Sequence edits to a minibinder against a Bacillus cereus group RNA helicase

The target was an RNA helicase from the Bacillus cereus group, possibly a single domain of it.

Target sequence: MNNLNLKYFIRENDQYKEFKEYNSSFIGEDGVYARQLCQYLIIGGNRYKLIWNEMIDGEDVVILENEGKSTFFEDEKVNIFEDKNILEFRPYNHKKADNMPLATYIWLSGQNEVIRYLLKNAVEIEGLGQRNVHSFEINEDRKAYVIYFEPTDEDIMHFGLN

Starting binder sequence: GLLGLSDEQIVEEVRFFGPYAVRILISLYINKEELFERVIEKAESEGFDFDEIDLDYLDFVPEEFEERKEELKEIIEKARRRQ

Computed backbone of the complex, before any changes:
């Protein structure tokens, strides 16, 4: 088992401020990897975009840019468990970022199983079939991973994405 | 998870998450009640503002834990009054 350290920095006006640090003893080795496969991070009620990551002095460094307040959805899941992970599936809405309802969700026992999804350009979604991935998100406020999938025309009508 | 952290580190997570700290607290209360009690006591001694916690966020915790959610609400309300 590797002892990994993950550091988040926020870039603002070409200045870098250390923001948060996690060790693999807390989030797991696979948790360090999974977070870096996500394009977005929700933490402290704000949405951040991962713009860069690198290894420096044996540590994993992630550079974030603040995109503003995160959106709350009525159907969010909050993970209160230490031994399993939530993966939500939501249709990406190019027009209304506050209208991306929960299509379904699954529980995964290991973050390696989450990574299997995060490595894919297209995933199988129970009840829907295969969908192309738009983006991945880790939400630290509720300890959930989210896959935003590209909706079909049928999804747009079904989920009311107009 | 949280078990990989010291009591002090858990309180730091609680302080960091502010309104969303209720997720941490309900998880501890349900899964590790003795650790929860130590964390609450330590947070109080360090001046954590329990008014910052958004108790409405408990609505997203599964209803099978309704009794534990109500118990946590009472614990937090008592901590608020002690401040």
């Amino acid at each position: 088992m590797n002892n990994l350290n993950l550091k988040y920095f926020i870039r603002e006006n070409d200045q870098y401020k250390e923001f948060k640090e996690y060790n693999s003893s807390f989030i797991g080795e696979d948790g360090v990897y999974a977070r870096q496969l996500c394009q977005y991070l929700i933490i402290g009620g704000n949405r951040y975009k991962l713009i860069w990551n690198e290894m420096i002095d044996g540590e994993d460094v992630v550079i974030l840019e603040n995109e503003g307040k995160s959106t709350f959805f009525e159907d969010e899941k909050v993970n209160i468990f230490e031994d399993k992970n939530i993966l939500e599936f939501r249709p990406y809405n190019h027009k209304k970022a506050d209208n991306m309802p929960l299509a379904t969700y699954i529980w995964l026992s290991g973050q390696n199983e989450v990574i299997r999804y995060l490595l894919k350009n297209a995933v199988e979604i129970e009840g829907l079939g295969q969908r192309n991935v738009h983006s991945f998100e880790i939400n630290e406020d509720r300890k959930a991973y989210v896959i935003y999938f590209e909706p079909t025309d049928e999804d747009i009508m079904h989920f009311g994405l107009n | 998870g949280l078990l990989g952290l010291s009591d002090e580190q858990i309180v730091e997570e609680v302080r960091f998450f502010g309104p969303y700290a209720v997720r941490i607290l309900i998880s501890l209360y349900i899964n590790k009640e003795e650790l929860f009690e130590r964390v609450i006591e330590k947070a109080e001694s360090e001046g954590f503002d329990f008014d910052e916690i958004d108790l409405d966020y408990l609505d997203f915790v599964p209803e099978e834990f309704e009794e534990r959610k109500e118990e946590l609400k009472e614990i937090i309300e008592k901590a608020r009054r002690r401040q």

All structures and changes in binding described here were computational predictions, untested by experiment.

Step 1. The binder edits E to R at position 13 and R to A at position 23 were predicted to weaken binding greatly. In the parent sequence, E13 on helix 1 formed a salt bridge with target K20, while R23 on helix 2 lay against target V78, R142 and K143 and hydrogen-bonded to the N79 backbone. The variant could not be placed reliably and was dropped. Repulsion from target K20 may have contributed, but neither edit was tested alone.

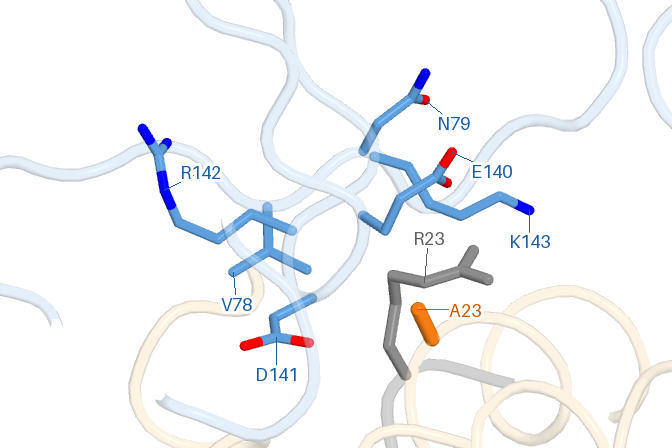
R to A at position 23, with the old side chain gray, the new one orange and target residues, including V78, N79 and K143, blue. Only one of the repeated predictions is pictured each time, with dashes for its possible hydrogen bonds; some don't hold up in repeat predictions, and the text doesn't count them.

Step 2. With L to Q at position 5 and F to Y at position 16, the binder underperformed severely in silico. Binder L5 had touched target F26, and binder F16 had rested against target F19, K20 and I43. Both edits added polarity at largely nonpolar contacts, a plausible cost, although no dependable pose emerged to show it. The parent sequence was retained.

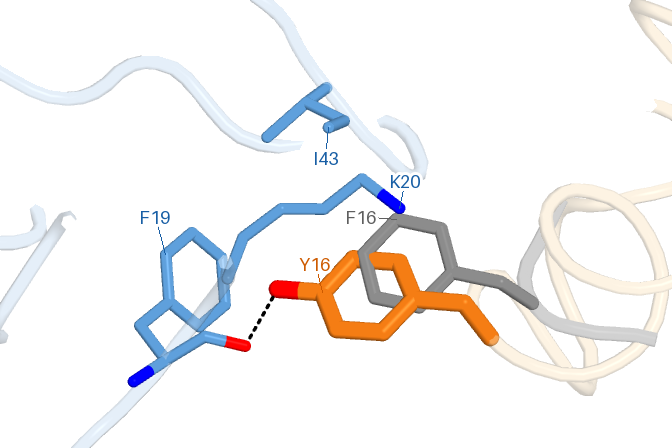
F to Y at position 16, beside target F19, K20 and I43.

Step 3. Combining R to E at position 23 with Y to A at position 57 was predicted to weaken binding sharply, and neither edit was kept. Both original side chains had contacted target V78, from helices 2 and 4 respectively. A carboxylate and a methyl group might have covered this valine poorly, but the variant's placement was uncertain.

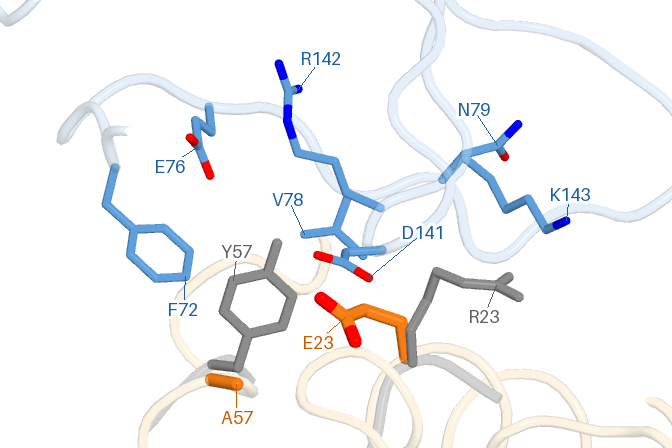
R to E at position 23 and Y to A at position 57, overlaid on the parent pose near target F72, V78 and K143.

Step 4. The edits Y to K at position 20 and R to A at position 23 underperformed by a wide margin in silico and were discarded. The ring of binder Y20 had lain over target G44, G45 and D141. Glycines expose backbone that suits a flat ring, so lysine was perhaps a poor substitute, though the model gave no trustworthy new contacts.

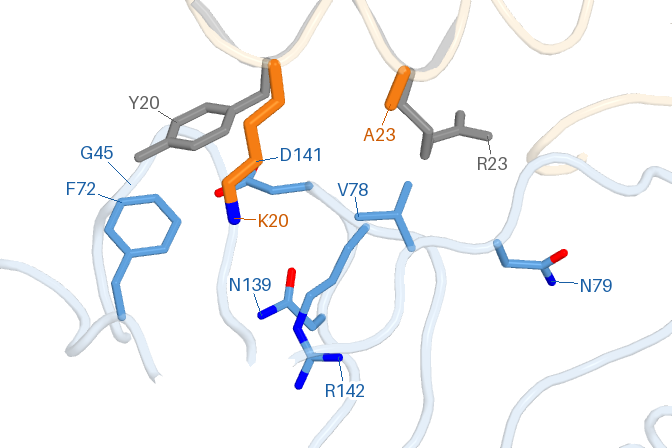
Y to K at position 20 and R to A at position 23, overlaid on the parent pose near target G45, V78 and D141.

Step 5. Changing F to L at position 17 and I to T at position 26 was predicted to weaken binding. Binder F17 had reached target I43, E140 and D141, whereas leucine reached only I43. Binder T26 sat more closely against target I80 than isoleucine had, and binder R23 moved its hydrogen bond from the backbone of target N79 to that of E140. The reduced coverage at position 17 may have outweighed any gain, and the parent sequence stood.

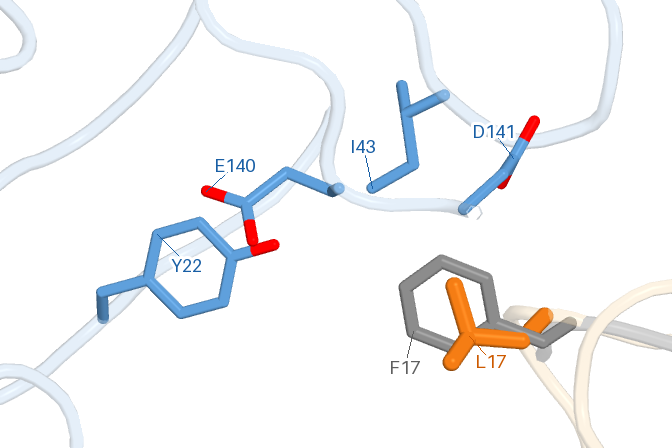
F to L at position 17, with target Y22, I43, E140 and D141.

Step 6. A variant carrying F to R at position 16, Y to Q at position 20 and Y to D at position 57 underperformed heavily in silico and was set aside. It lacked the aromatic rings that had met the target around F19, G44 and V78, and it adopted no reliable pose. Lost packing was a likely cause, but could not be assigned to one edit.

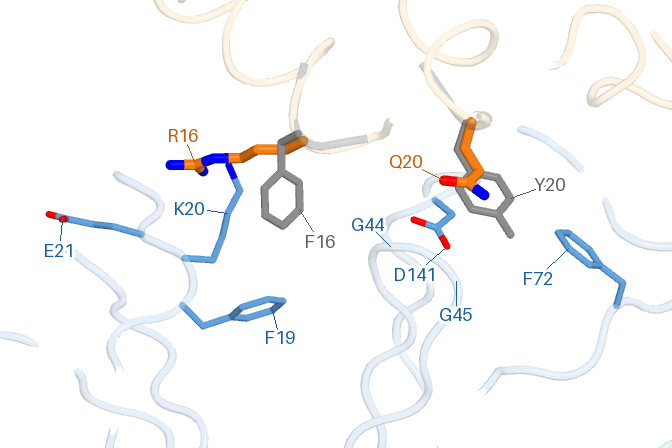
F to R at position 16 and Y to Q at position 20, overlaid on the parent pose near target F19, K20, G44 and G45.

Step 7. Together, L to N at position 2 and R to K at position 23 were predicted to weaken binding substantially, so the parent sequence remained. Binder L2 had leaned on target F26 and E82, with a backbone hydrogen bond to the latter. Asparagine offered less nonpolar surface, and lysine kept the charge of arginine without its flat guanidinium group. With the pose unresolved, either could have mattered.

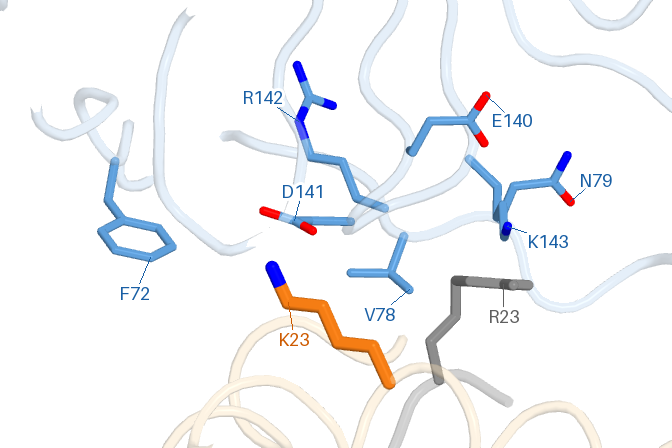
R to K at position 23, near target V78, N79, R142 and K143.

Step 8. The pair G to S at position 1 and F to R at position 60 outperformed the parent sequence in silico. Binder S1 kept the backbone hydrogen bond to target F26 and added a hydrogen bond to target E82. Binder F60 had contacted target E74 and V78, while arginine lay against F72 and V78. The added bond, or a positive charge near this acidic target loop, may have helped. Both edits were carried forward.

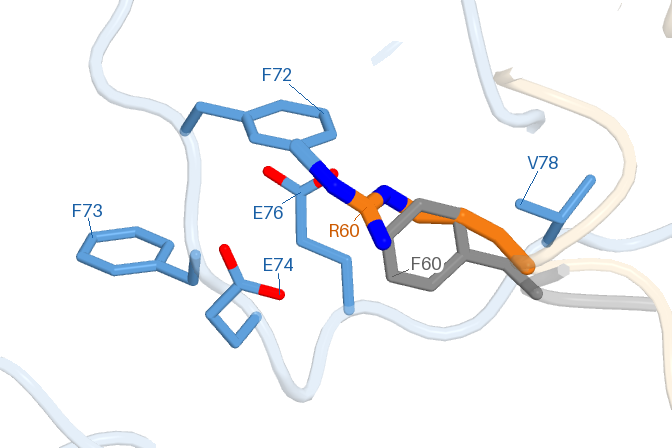
F to R at position 60, near target F72, E74, E76 and V78.

Step 9. Introducing R to Y at position 23 and F to Y at position 65 was predicted to strengthen binding, and both entered the parent sequence. Binder Y23 rested on target V78, D141 and R142, giving up the hydrogen bond to N79 but no longer placing a positive charge beside K143. Relief of that repulsion was one possible benefit. Binder Y65 preserved the contacts with target I80 and F81, while binder S27 lost a hydrogen bond to target E82.

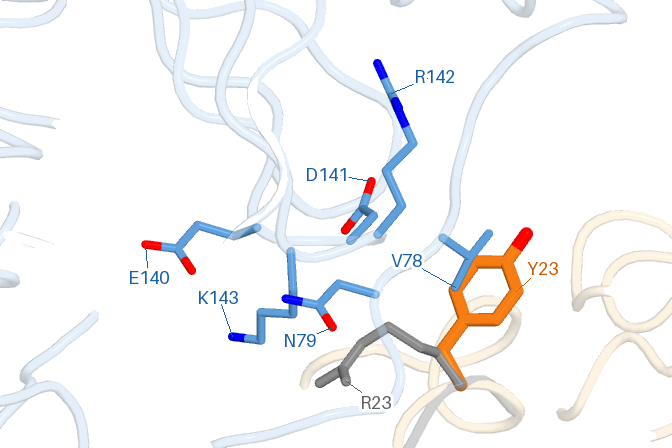
R to Y at position 23, among target V78, D141, R142 and K143.

Step 10. With G to D at position 4 and F to R at position 17, the variant outperformed in silico and became the parent sequence. Binder R17 still contacted target I43 and E140, and added a hydrogen bond to the E140 backbone and a salt bridge with D141. Arginine seemed suited to this boundary between nonpolar and acidic surface, although its effect was not isolated. Binder position 4 lost its backbone hydrogen bond to target S25, while binder S1 gained one. Binder E13 shifted from target F26 to Y22, forming a hydrogen bond there, and binder Y65 left target F81.

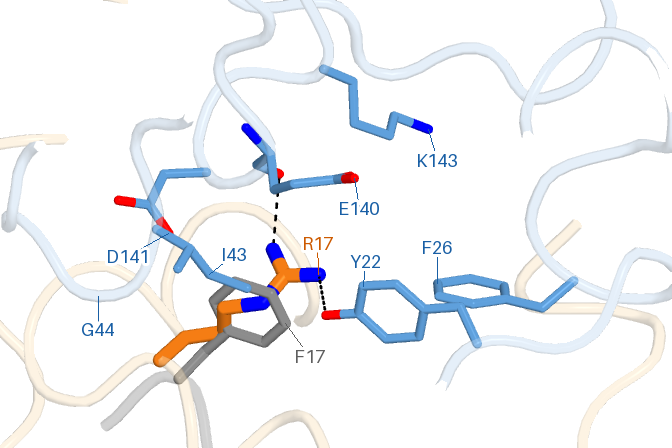
F to R at position 17, beside target I43, E140 and D141.

Step 11. The edits E to Q at position 13, S to A at position 27 and I to V at position 30 were predicted to weaken binding markedly and were not kept. Binder Q13 only grazed target K20, losing the salt bridge and the contacts with target Y22. Binder A27 still touched target I80 but lacked the hydroxyl that had bonded to its backbone. New packing of binder V30 on target I80, and of binder R60 on target E76, apparently did not offset these polar losses.

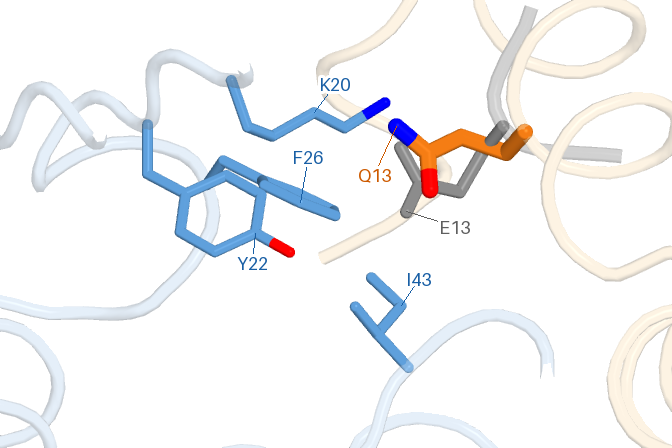
E to Q at position 13, with target K20, Y22, F26 and I43.

Step 12. Changing F to K at position 16 and I to V at position 26 gave a variant that greatly underperformed in silico and was dropped. Binder K16 hydrogen-bonded to the backbone of target F19, but forfeited the ring's packing and brought a like charge close to target K20. Binder E13 also lost contact with target Y22. Binder position 26 only brushed target I80 before and after, making the lysine the likelier cause.

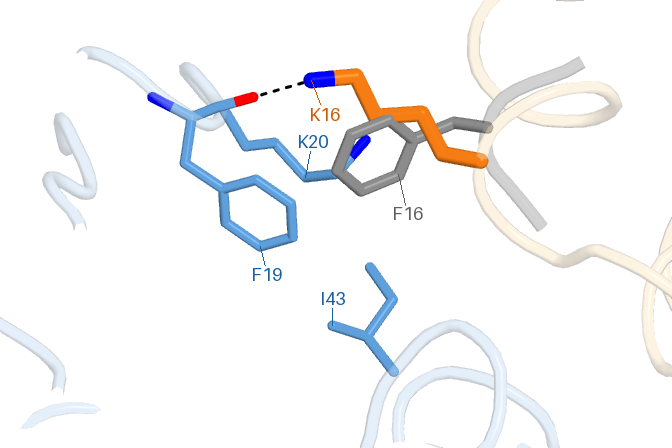
F to K at position 16, beside target F19, K20 and I43.

Step 13. The combination of Q to E at position 9, Y to M at position 23 and Y to L at position 57 was predicted to strengthen binding and was carried forward. Binder position 9 had no persistent target contact in either form, M23 kept only target V78, and L57 lost the tyrosine's contact with target F72. These direct contacts did not explain the gain. Elsewhere, binder L2, R17 and S27 lost some packing, but S27 gained hydrogen bonds to target E82 and K143, and binder R60 formed a salt bridge with target E76. The smaller side chains may have allowed this rearrangement.

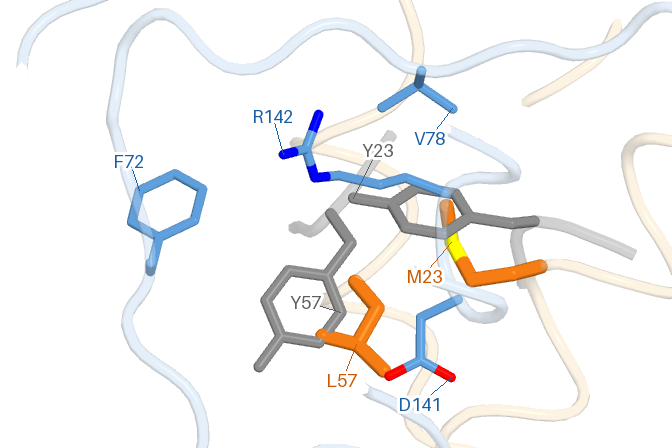
Y to M at position 23 and Y to L at position 57, with target F72, V78, D141 and R142.

Step 14. Pairing F to Y at position 16 with P to F at position 62 underperformed severely in silico, leaving the parent sequence unchanged. Binder F16 had been seated against target F19, K20 and I43, while binder P62 had scarcely reached target V78. No credible pose was obtained. As in step 2, the added hydroxyl may have been poorly tolerated, though replacing proline could also have disturbed the binder's loop.

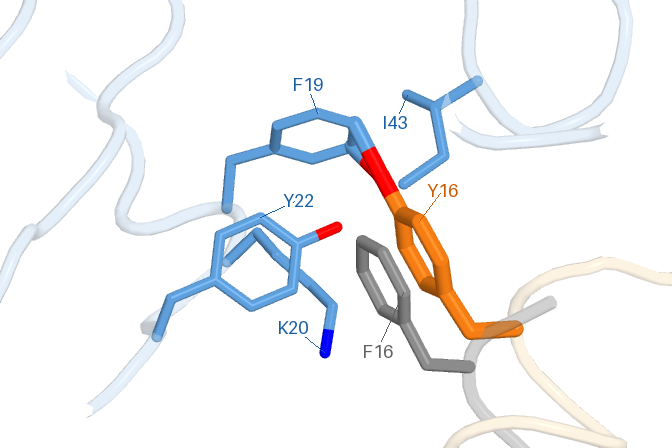
F to Y at position 16, near target F19, K20, Y22 and I43.

Step 15. The edits Y to L at position 20, N to K at position 31 and V to L at position 61 were predicted to weaken binding greatly and were discarded. Binder L20 retained target G44 and D141 but lost G45. Binder K31 lay against target E82, abandoning the asparagine's hydrogen bond to the target I80 backbone. Binder L3 lost contact with target E82, and binder S27 its bond to target K143. Closer packing of binder L61 on target V78 seemingly could not compensate.

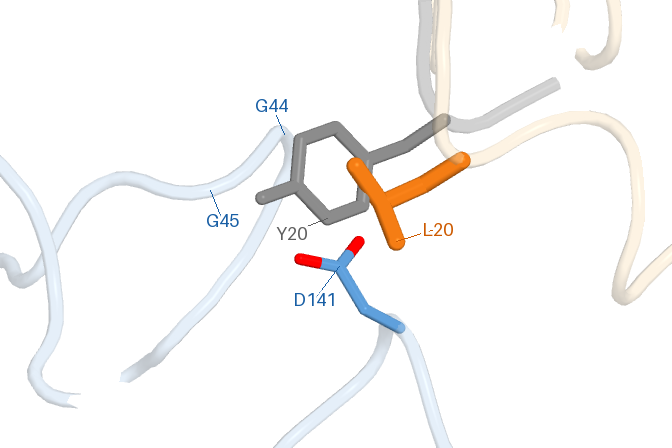
Y to L at position 20, with target G44, G45 and D141.

The best design came from step 13, included the edits of steps 8, 9 and 10 except the superseded Y23, and far outperformed the starting binder in silico.

Final binder sequence: SLLDLSDEEIVEEVRFRGPYAVMILISLYINKEELFERVIEKAESEGFDFDEIDLDLLDRVPEEYEERKEELKEIIEKARRRQ

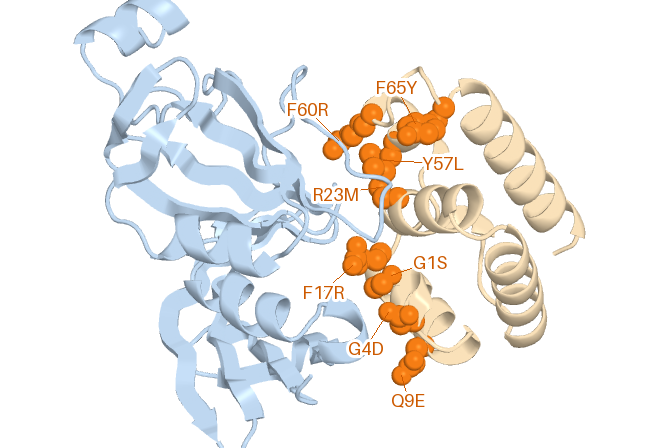
The final complex, with the target pale blue, the binder pale orange and side chains that differ from the start as orange spheres.

Because edits always came in groups, preferences at single positions remained inferences. The predictions favored phenylalanine at binder position 16 against target F19, K20 and I43, tyrosine at position 20 over target G44 and G45, and leucines at positions 2 and 5 on target F26. At position 23, they favored a sizeable uncharged side chain, methionine or tyrosine, on target V78, while an aromatic ring at position 65 covered target I80.

Around this packing, the predictions favored complementary polar groups on the binder: glutamate at position 13 for target K20 and Y22, arginine at position 17 for target I43 and the E140 backbone, and arginine at position 60 for target F72 and E76. Small hydrogen-bond donors suited target E82 (binder S1 and S27) and the target I80 backbone (binder S27 and N31). The predictions disfavored variants with positive charge beside target K20, added polarity at binder positions 2, 5 or 16, no ring at position 20, or lost hydrogen bonds to the target I80 backbone.